# A nanobody against a bacterial UBP-type domain

A tryptophan on one of the target's strands is the landmark of this site, with an arginine and other aromatic residues nearby and a loop bearing an aspartate and a serine. The target is a bacterial UBP-type domain-containing protein, and the binder is a nanobody. All structures and binding effects described here are computed, and none is an experimental finding.

Target sequence: MATECKHIEQAGNPEPRTNGCEECLKMGAQWVHLRRCLECGHVGCCDSSPNKHATKHFHQTKHPVVQSFEPGETWVWCFEDRIFMEDRPEQGDSARI

Starting nanobody: QVQLQQSGGGLVQAGGSLRLSCAASGRILSRFAMGWFRQAPGKEREFVGGIDRIGGRTTYADSVRGRFTISRDDAKATVYLQMNSLKPEDTAVYYCATGLDSYVNTDVSTYYIWGQGTQVTVSS

This is the structural model for those sequences.
Amino acid sequence: MATECKHIEQAGNPEPRTNGCEECLKMGAQWVHLRRCLECGHVGCCDSSPNKHATKHFHQTKHPVVQSFEPGETWVWCFEDRIFMEDRPEQGDSARI
Amino acid sequence: QVQLQQSGGGLVQAGGSLRLSCAASGRILSRFAMGWFRQAPGKEREFVGGIDRIGGRTTYADSVRGRFTISRDDAKATVYLQMNSLKPEDTAVYYCATGLDSYVNTDVSTYYIWGQGTQVTVSS
Repeated sequence: MATECKHIEQAGNPEPRTNGCEECLKMGAQWVHLRRCLECGHVGCCDSSPNKHATKHFHQTKHPVVQSFEPGETWVWCFEDRIFMEDRPEQGDSARI
Repeated sequence: QVQLQQSGGGLVQAGGSLRLSCAASGRILSRFAMGWFRQAPGKEREFVGGIDRIGGRTTYADSVRGRFTISRDDAKATVYLQMNSLKPEDTAVYYCATGLDSYVNTDVSTYYIWGQGTQVTVSS
């Protein structure tokens, strides 16, 4: 049973650093959907976007977990373990280190 | 962690048909678009077609347009690739895959969750 991803369990809940894709805002580019890095709060654009900043952020930092930053969506993705979950374990538990 | 389970495939004569299935675990199909790719020996993995999350909009590579049809059954969390009028050049391992978005992308690098692959062999 693929029961758990330690990265998701240990992920934080950082404030989003920007209200849009951080890199796209600086360069004046467009995005389709947004992801929030659960390690540092980076907000990056999805892989359907021209620039794919969320995935680039993972490759640059190795921060493994993003959460959808779209209204009404709570799912998370772990790039390292390649696991998708609709909801994190209870919020705050992962921040209790 | 198998999140896409493929079935179908096999050996078929040229001009024949096959249907491939790709069963998704969890809510993958309700959240993301699904793509089909294939890889012939000695070649790179190439886009075959895909279906958006909502509305059933489909996209196909030129080499298969009009012969292959993609559909989805949300109740079974399964996407199908119906392959008609098969040709020897369609021989390949076929993969279903998804990225993290609602729309089909033809760029293989945007796909992170892959099925295990299904061999299709078309004899002349």

Numbering runs sequentially along each chain, without an antibody scheme. At the start, the binder's CDR3 meets that tryptophan, Trp77, along with the target's Arg35, Asp47 and Ser48. CDR1 covers the target's Trp75, Phe84 and Glu86. Each step mutates the binder and is compared with the baseline, the best design up to that point.

## The Asp47 loop and the aromatic patch

Step 1. With N105L, the binder is expected to bind less tightly. Asn105 in CDR3 only grazes the target's Asp47, and the leucine variant has no reliable pose. So faint a contact does not explain the loss, and Asn105 stays.

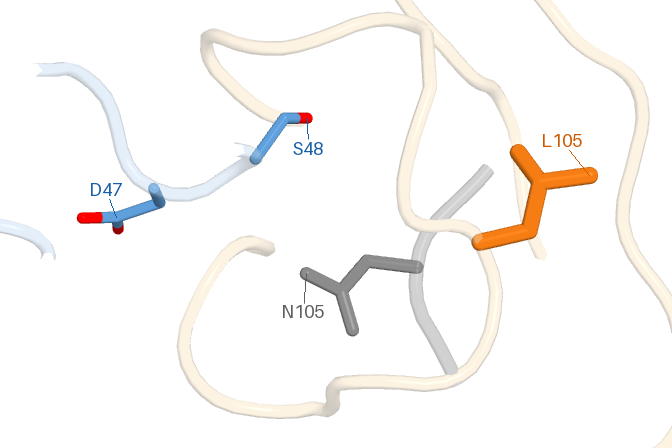
N105L laid onto the earlier design's pose near Asp47 and Ser48, with the old side chain gray, the new one orange and target residues blue. Each close-up shows one of several predicted models, with close polar atoms joined by dashes; the text counts only contacts that most of the models share.

Step 2. The R31Y/D101E variant is predicted to bind more strongly than the baseline. In CDR1, Tyr31 gives up the arginine's salt bridge to the target's Glu86, keeps Trp75 and adds packing against Glu73 and Phe84. In CDR3, Asp101 engages only the target's Ser48, whereas the longer glutamate also forms a salt bridge with Arg35, packs on Cys46 and Asp47, and hydrogen-bonds to the Asp47 backbone. Either mutation could account for the gain, and both enter the baseline.

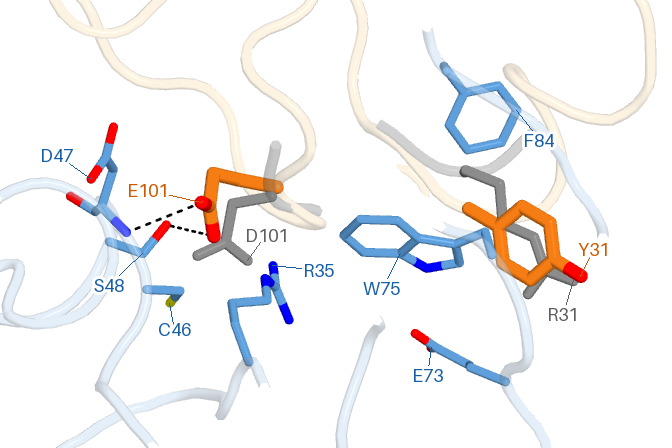
R31Y/D101E with the target's Arg35, Cys46, Asp47, Ser48, Glu73, Trp75 and Phe84.

Step 3. For T110S/Y111F, the computed call is that binding is flat. Both CDR3 positions are peripheral: 110 brushes the target's Lys52 and loses a faint touch on Asp47, while 111 skims Arg82 with either ring. The lost methyl and hydroxyl seem to contribute little, and the baseline stands.

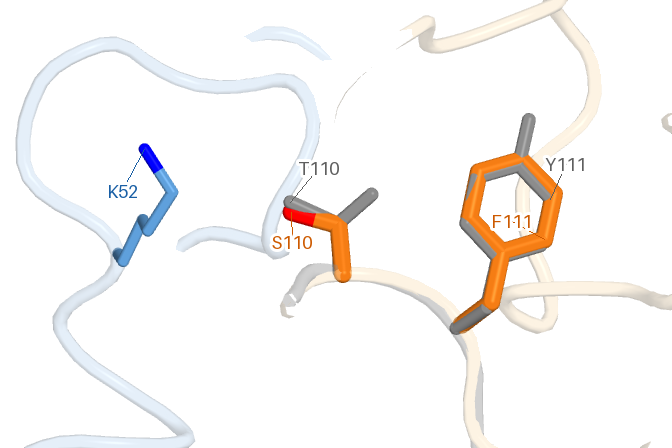
T110S/Y111F near the target's Lys52.

Step 4. Relative to the baseline, E101G/Y112L probably binds worse in the model, and it yields no dependable pose. Glycine removes the side chain that links the target's Arg35 and Ser48. Leucine lacks the ring and hydroxyl of Tyr112, which packs on the target's Trp77 and Asp47 and hydrogen-bonds to Asp47 and Thr55. The blame cannot be divided, and neither mutation is kept.

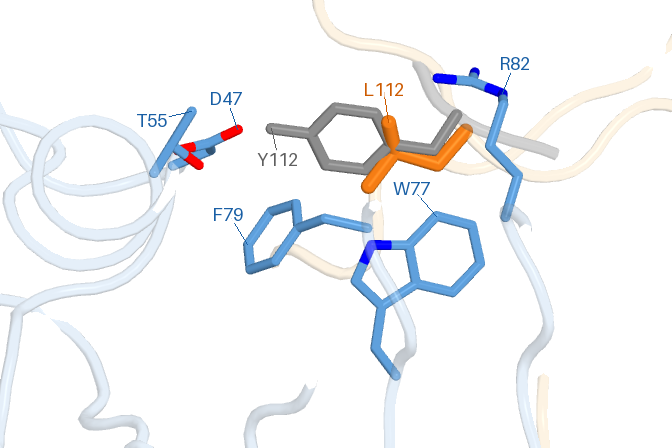
Y112L with the target's Asp47, Thr55, Trp77, Phe79 and Arg82.

## The CDR1 edge and the CDR3 contacts

Step 5. When introduced into this binder, S30R has essentially no predicted effect on binding. Neither serine nor arginine at this CDR1 position makes lasting contact with the target. Nearby, the binder's Tyr31 gains packing and a hydrogen bond with the target's Glu86, while Arg27 loses a backbone hydrogen bond to it. Ser30 stays.

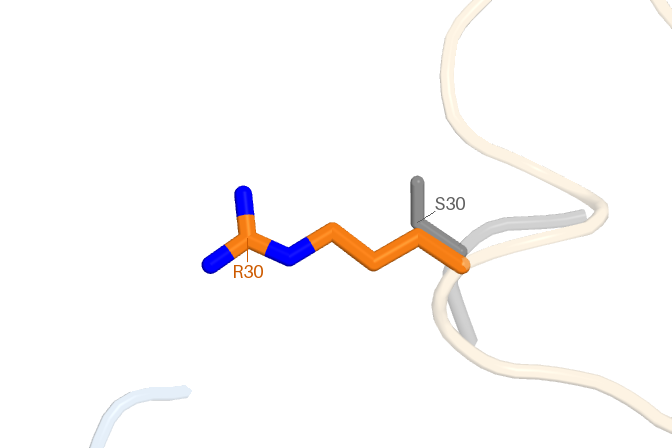
S30R, with no target residue close enough to be drawn.

Step 6. With N105L on the present baseline, the binder is expected to bind far less tightly. As in step 1, the asparagine hardly meets the target's Asp47 and the variant cannot be placed with confidence. The contacts offer no explanation, and the mutation is dropped.

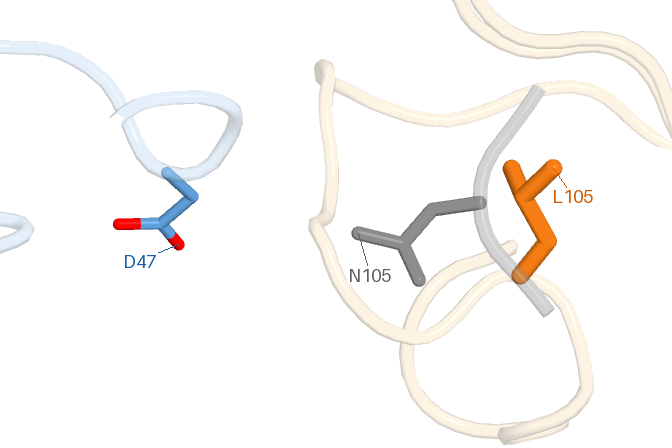
N105L beside the target's Asp47.

Step 7. The I113M variant appears in the model to bind about as strongly as the baseline. Methionine preserves this CDR3 position's packing on the target's Trp77 and extends to Phe84. Its greater flexibility may offset the added contact. Ile113 remains.

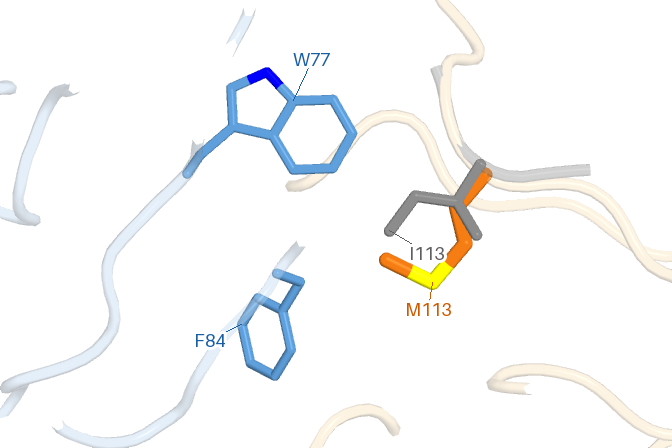
I113M with the target's Trp77 and Phe84.

Step 8. The prediction for E101Y is that binding is down. Tyrosine still lies against the target's Asp47 and Ser48, but the Arg35 salt bridge, the Cys46 packing and the hydrogen bonds to the loop disappear. A neutral ring seems a poor substitute for a carboxylate here, even though the binder's Ile113 gains contact with the target's Phe84. Glu101 is retained.

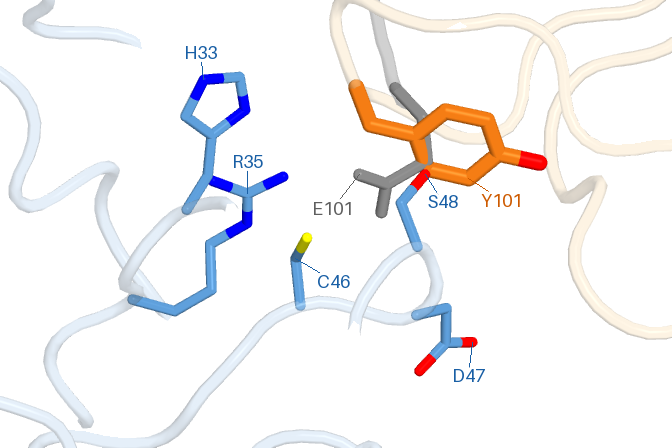
E101Y with the target's His33, Arg35, Cys46, Asp47 and Ser48.

## The acidic residues around the site

Step 9. Compared with the baseline, S102K is predicted to bind better. Ser102 in CDR3 scarcely reaches the target's His33. Lysine packs against that histidine and forms a salt bridge with the target's Glu73, so length and positive charge both plausibly help. The binder's Gln3 also gains a hydrogen bond to the backbone of the target's Arg82. Lys102 is carried forward.

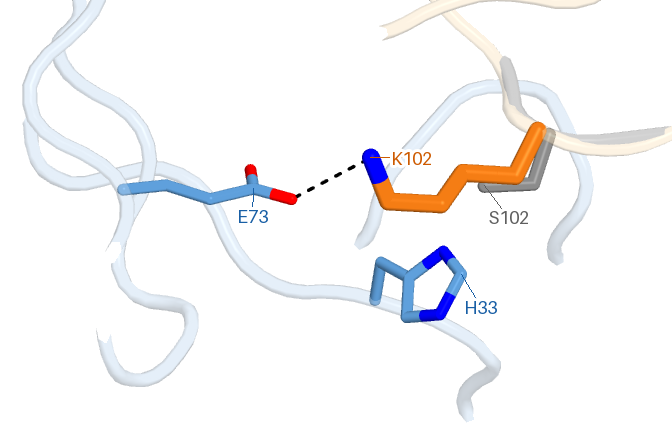
S102K with the target's His33 and Glu73.

Step 10. Introducing R27P improves predicted binding. Proline in CDR1 keeps the packing on the target's Glu86 but gives up the salt bridge, and its rigid ring may help set the loop's shape. Elsewhere, the binder's Glu101 and Asn105 gain hydrogen bonds to the target backbone at Ser48 and Asp47, respectively, and Tyr103 packs on the target's Val32. The Gln3 hydrogen bond goes, as does the packing of Tyr31 on the target's Glu73 and Tyr112 on its Asp47. The benefit may therefore be indirect. Pro27 joins the baseline.

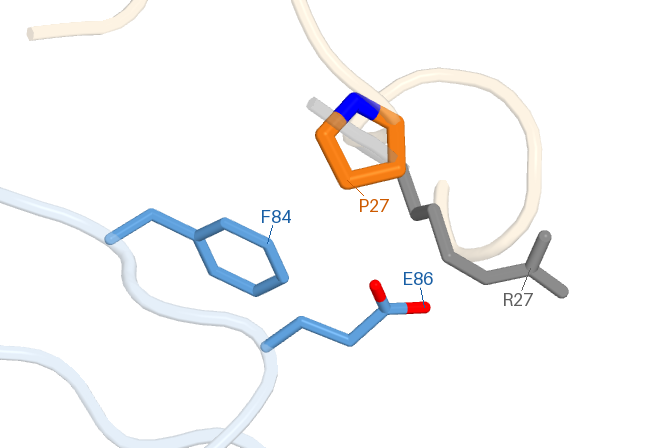
R27P with the target's Phe84 and Glu86.

Step 11. With E101D, the binder is expected to bind less tightly. Aspartate keeps the salt bridge to the target's Arg35 and, like glutamate, sits near the negative charge of Asp47. It loses the Cys46 packing and the hydrogen bonds to the Asp47 backbone and Ser48 side chain. Charge alone seems insufficient without glutamate's reach, and Glu101 stays.

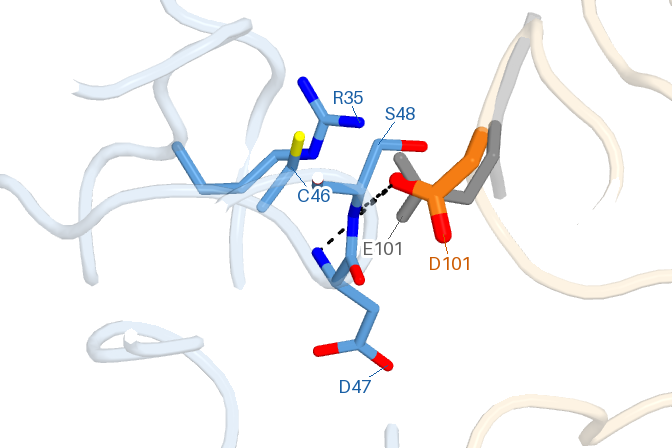
E101D with the target's Arg35, Cys46, Asp47 and Ser48.

Step 12. On this baseline, the N105L variant is predicted to bind more strongly. Leucine trades the asparagine's hydrogen bond to the target's Asp47 backbone for packing on Asp47 and Ser48, while the binder's Tyr103 leaves the target's Val32. The same mutation fares badly in steps 1 and 6, before S102K and R27P. Those changes may seat CDR3 so that leucine has a surface to rest on, though their separate roles are untested. Leu105 is kept.

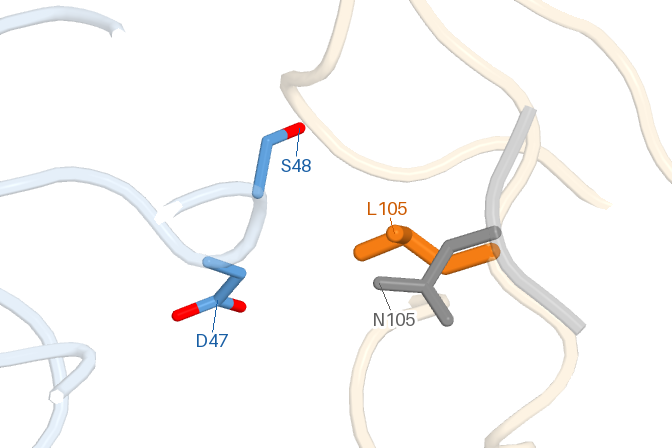
N105L with the target's Asp47 and Ser48.

## The tryptophans and their neighbors

Step 13. For Y31R, the modelled verdict is that binding is down. Arginine keeps contact with the target's Trp75 and replaces the tyrosine's hydrogen bond to Glu86 with a salt bridge, but loses Phe84. Among other shifts, the binder's Val2 also leaves Phe84, and Tyr112 loses its hydrogen bond to the target's Thr55. Covering the aromatic patch seems to be worth more than pairing charges, so Tyr31 remains.

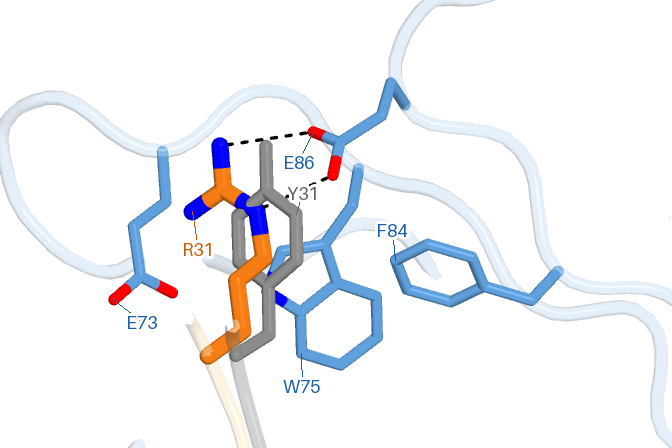
Y31R with the target's Glu73, Trp75, Phe84 and Glu86.

Step 14. Relative to the baseline, K102R/V108E probably binds about the same, by the model's estimate. Arginine reproduces the lysine's packing on the target's His33 and its salt bridge with Glu73. Position 108, also in CDR3, has no persistent target contact as valine or glutamate. The binder's Val2 loses the target's Phe84 without evident cost. Neither mutation is adopted.

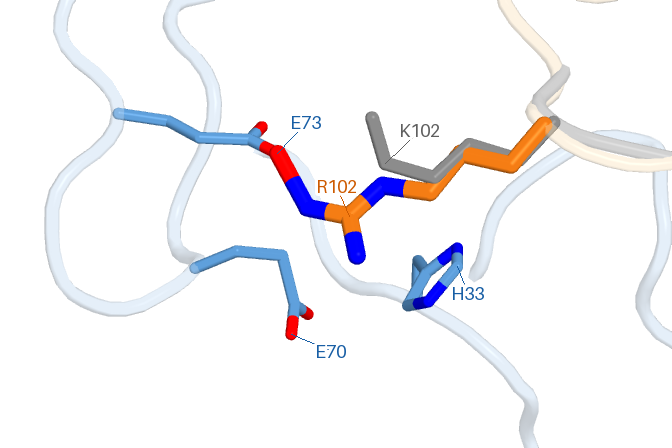
K102R with the target's His33, Glu70 and Glu73.

Step 15. Placed in this binder, I28V leaves predicted binding much as it is. Both branched side chains pack from CDR1 onto the target's Phe84, so isoleucine's extra carbon appears dispensable. The baseline keeps Ile28.

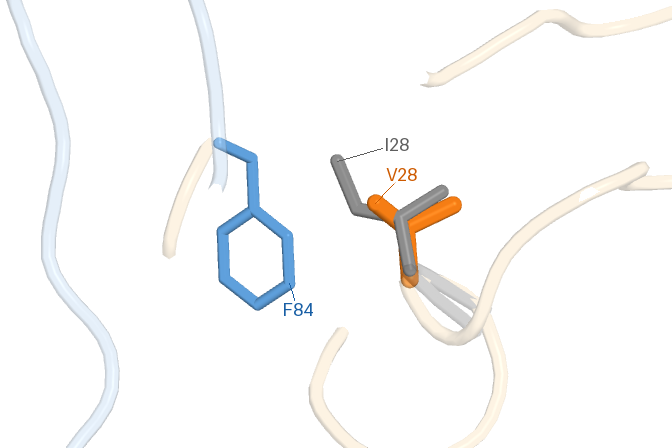
I28V against the target's Phe84.

Step 16. With L100Y, the binder is expected to bind far less tightly. Leu100 in CDR3 packs against the target's Trp75 and Trp77 while its backbone hydrogen-bonds to Arg35. The tyrosine variant has no trustworthy pose. Its larger ring may not fit against the tryptophans without displacing that backbone, and Leu100 stays.

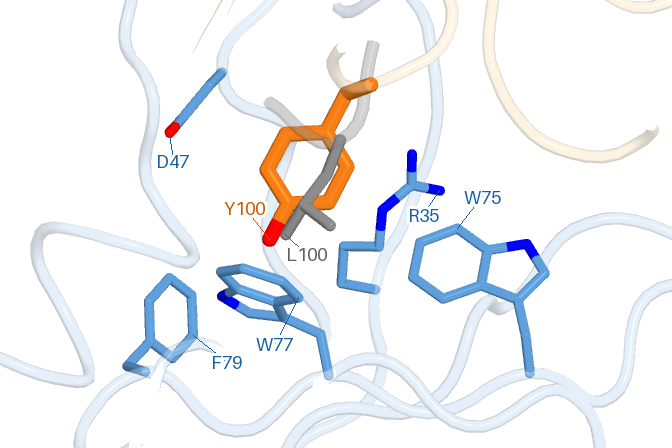
L100Y with the target's Arg35, Asp47, Trp75, Trp77 and Phe79.

## The whole interface

The best design is the baseline from step 12, carrying R27P/R31Y/D101E/S102K/N105L. It is predicted to bind far better than the starting nanobody, with a confidently modelled interface.

Final nanobody: QVQLQQSGGGLVQAGGSLRLSCAASGPILSYFAMGWFRQAPGKEREFVGGIDRIGGRTTYADSVRGRFTISRDDAKATVYLQMNSLKPEDTAVYYCATGLEKYVLTDVSTYYIWGQGTQVTVSS

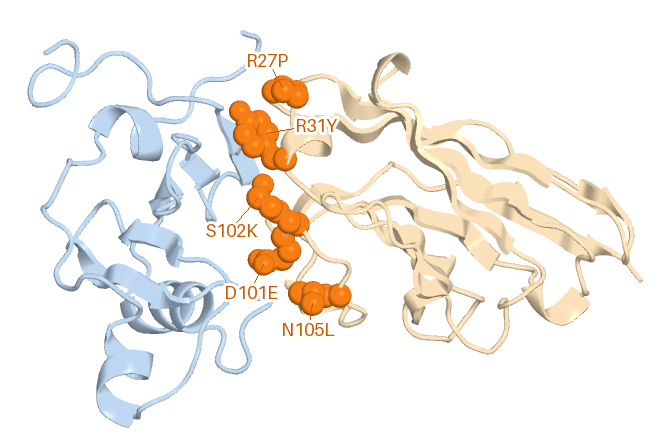
The final complex, with the target pale blue, the binder pale orange and the side chains that differ from the start as orange spheres.

In CDR3, the predictions favor leucine at 100 against the target's tryptophans, glutamate at 101 spanning Arg35 and the Cys46 to Ser48 loop, and a long positive side chain at 102 for His33 and Glu73. The binder's Tyr112 packs on the target's Trp77 and Phe79 and hydrogen-bonds to Asp47, Thr55 and Arg82, though it is never mutated alone. Position 113 accepts isoleucine or methionine against Trp77.

In CDR1, they favor proline at 27, tyrosine at 31 and isoleucine or valine at 28. Together with the binder's Phe32, these cover the target's Trp75, Phe84 and Glu86. The mutations tried at binder positions 30, 108, 110 and 111 make little predicted difference.

The predictions argue against a bulky ring at 100, a shorter or uncharged residue at 101, and giving up the tyrosine at 31 for a salt bridge. They favor leucine at 105 only in the background containing Pro27 and Lys102, so it should not be transferred alone.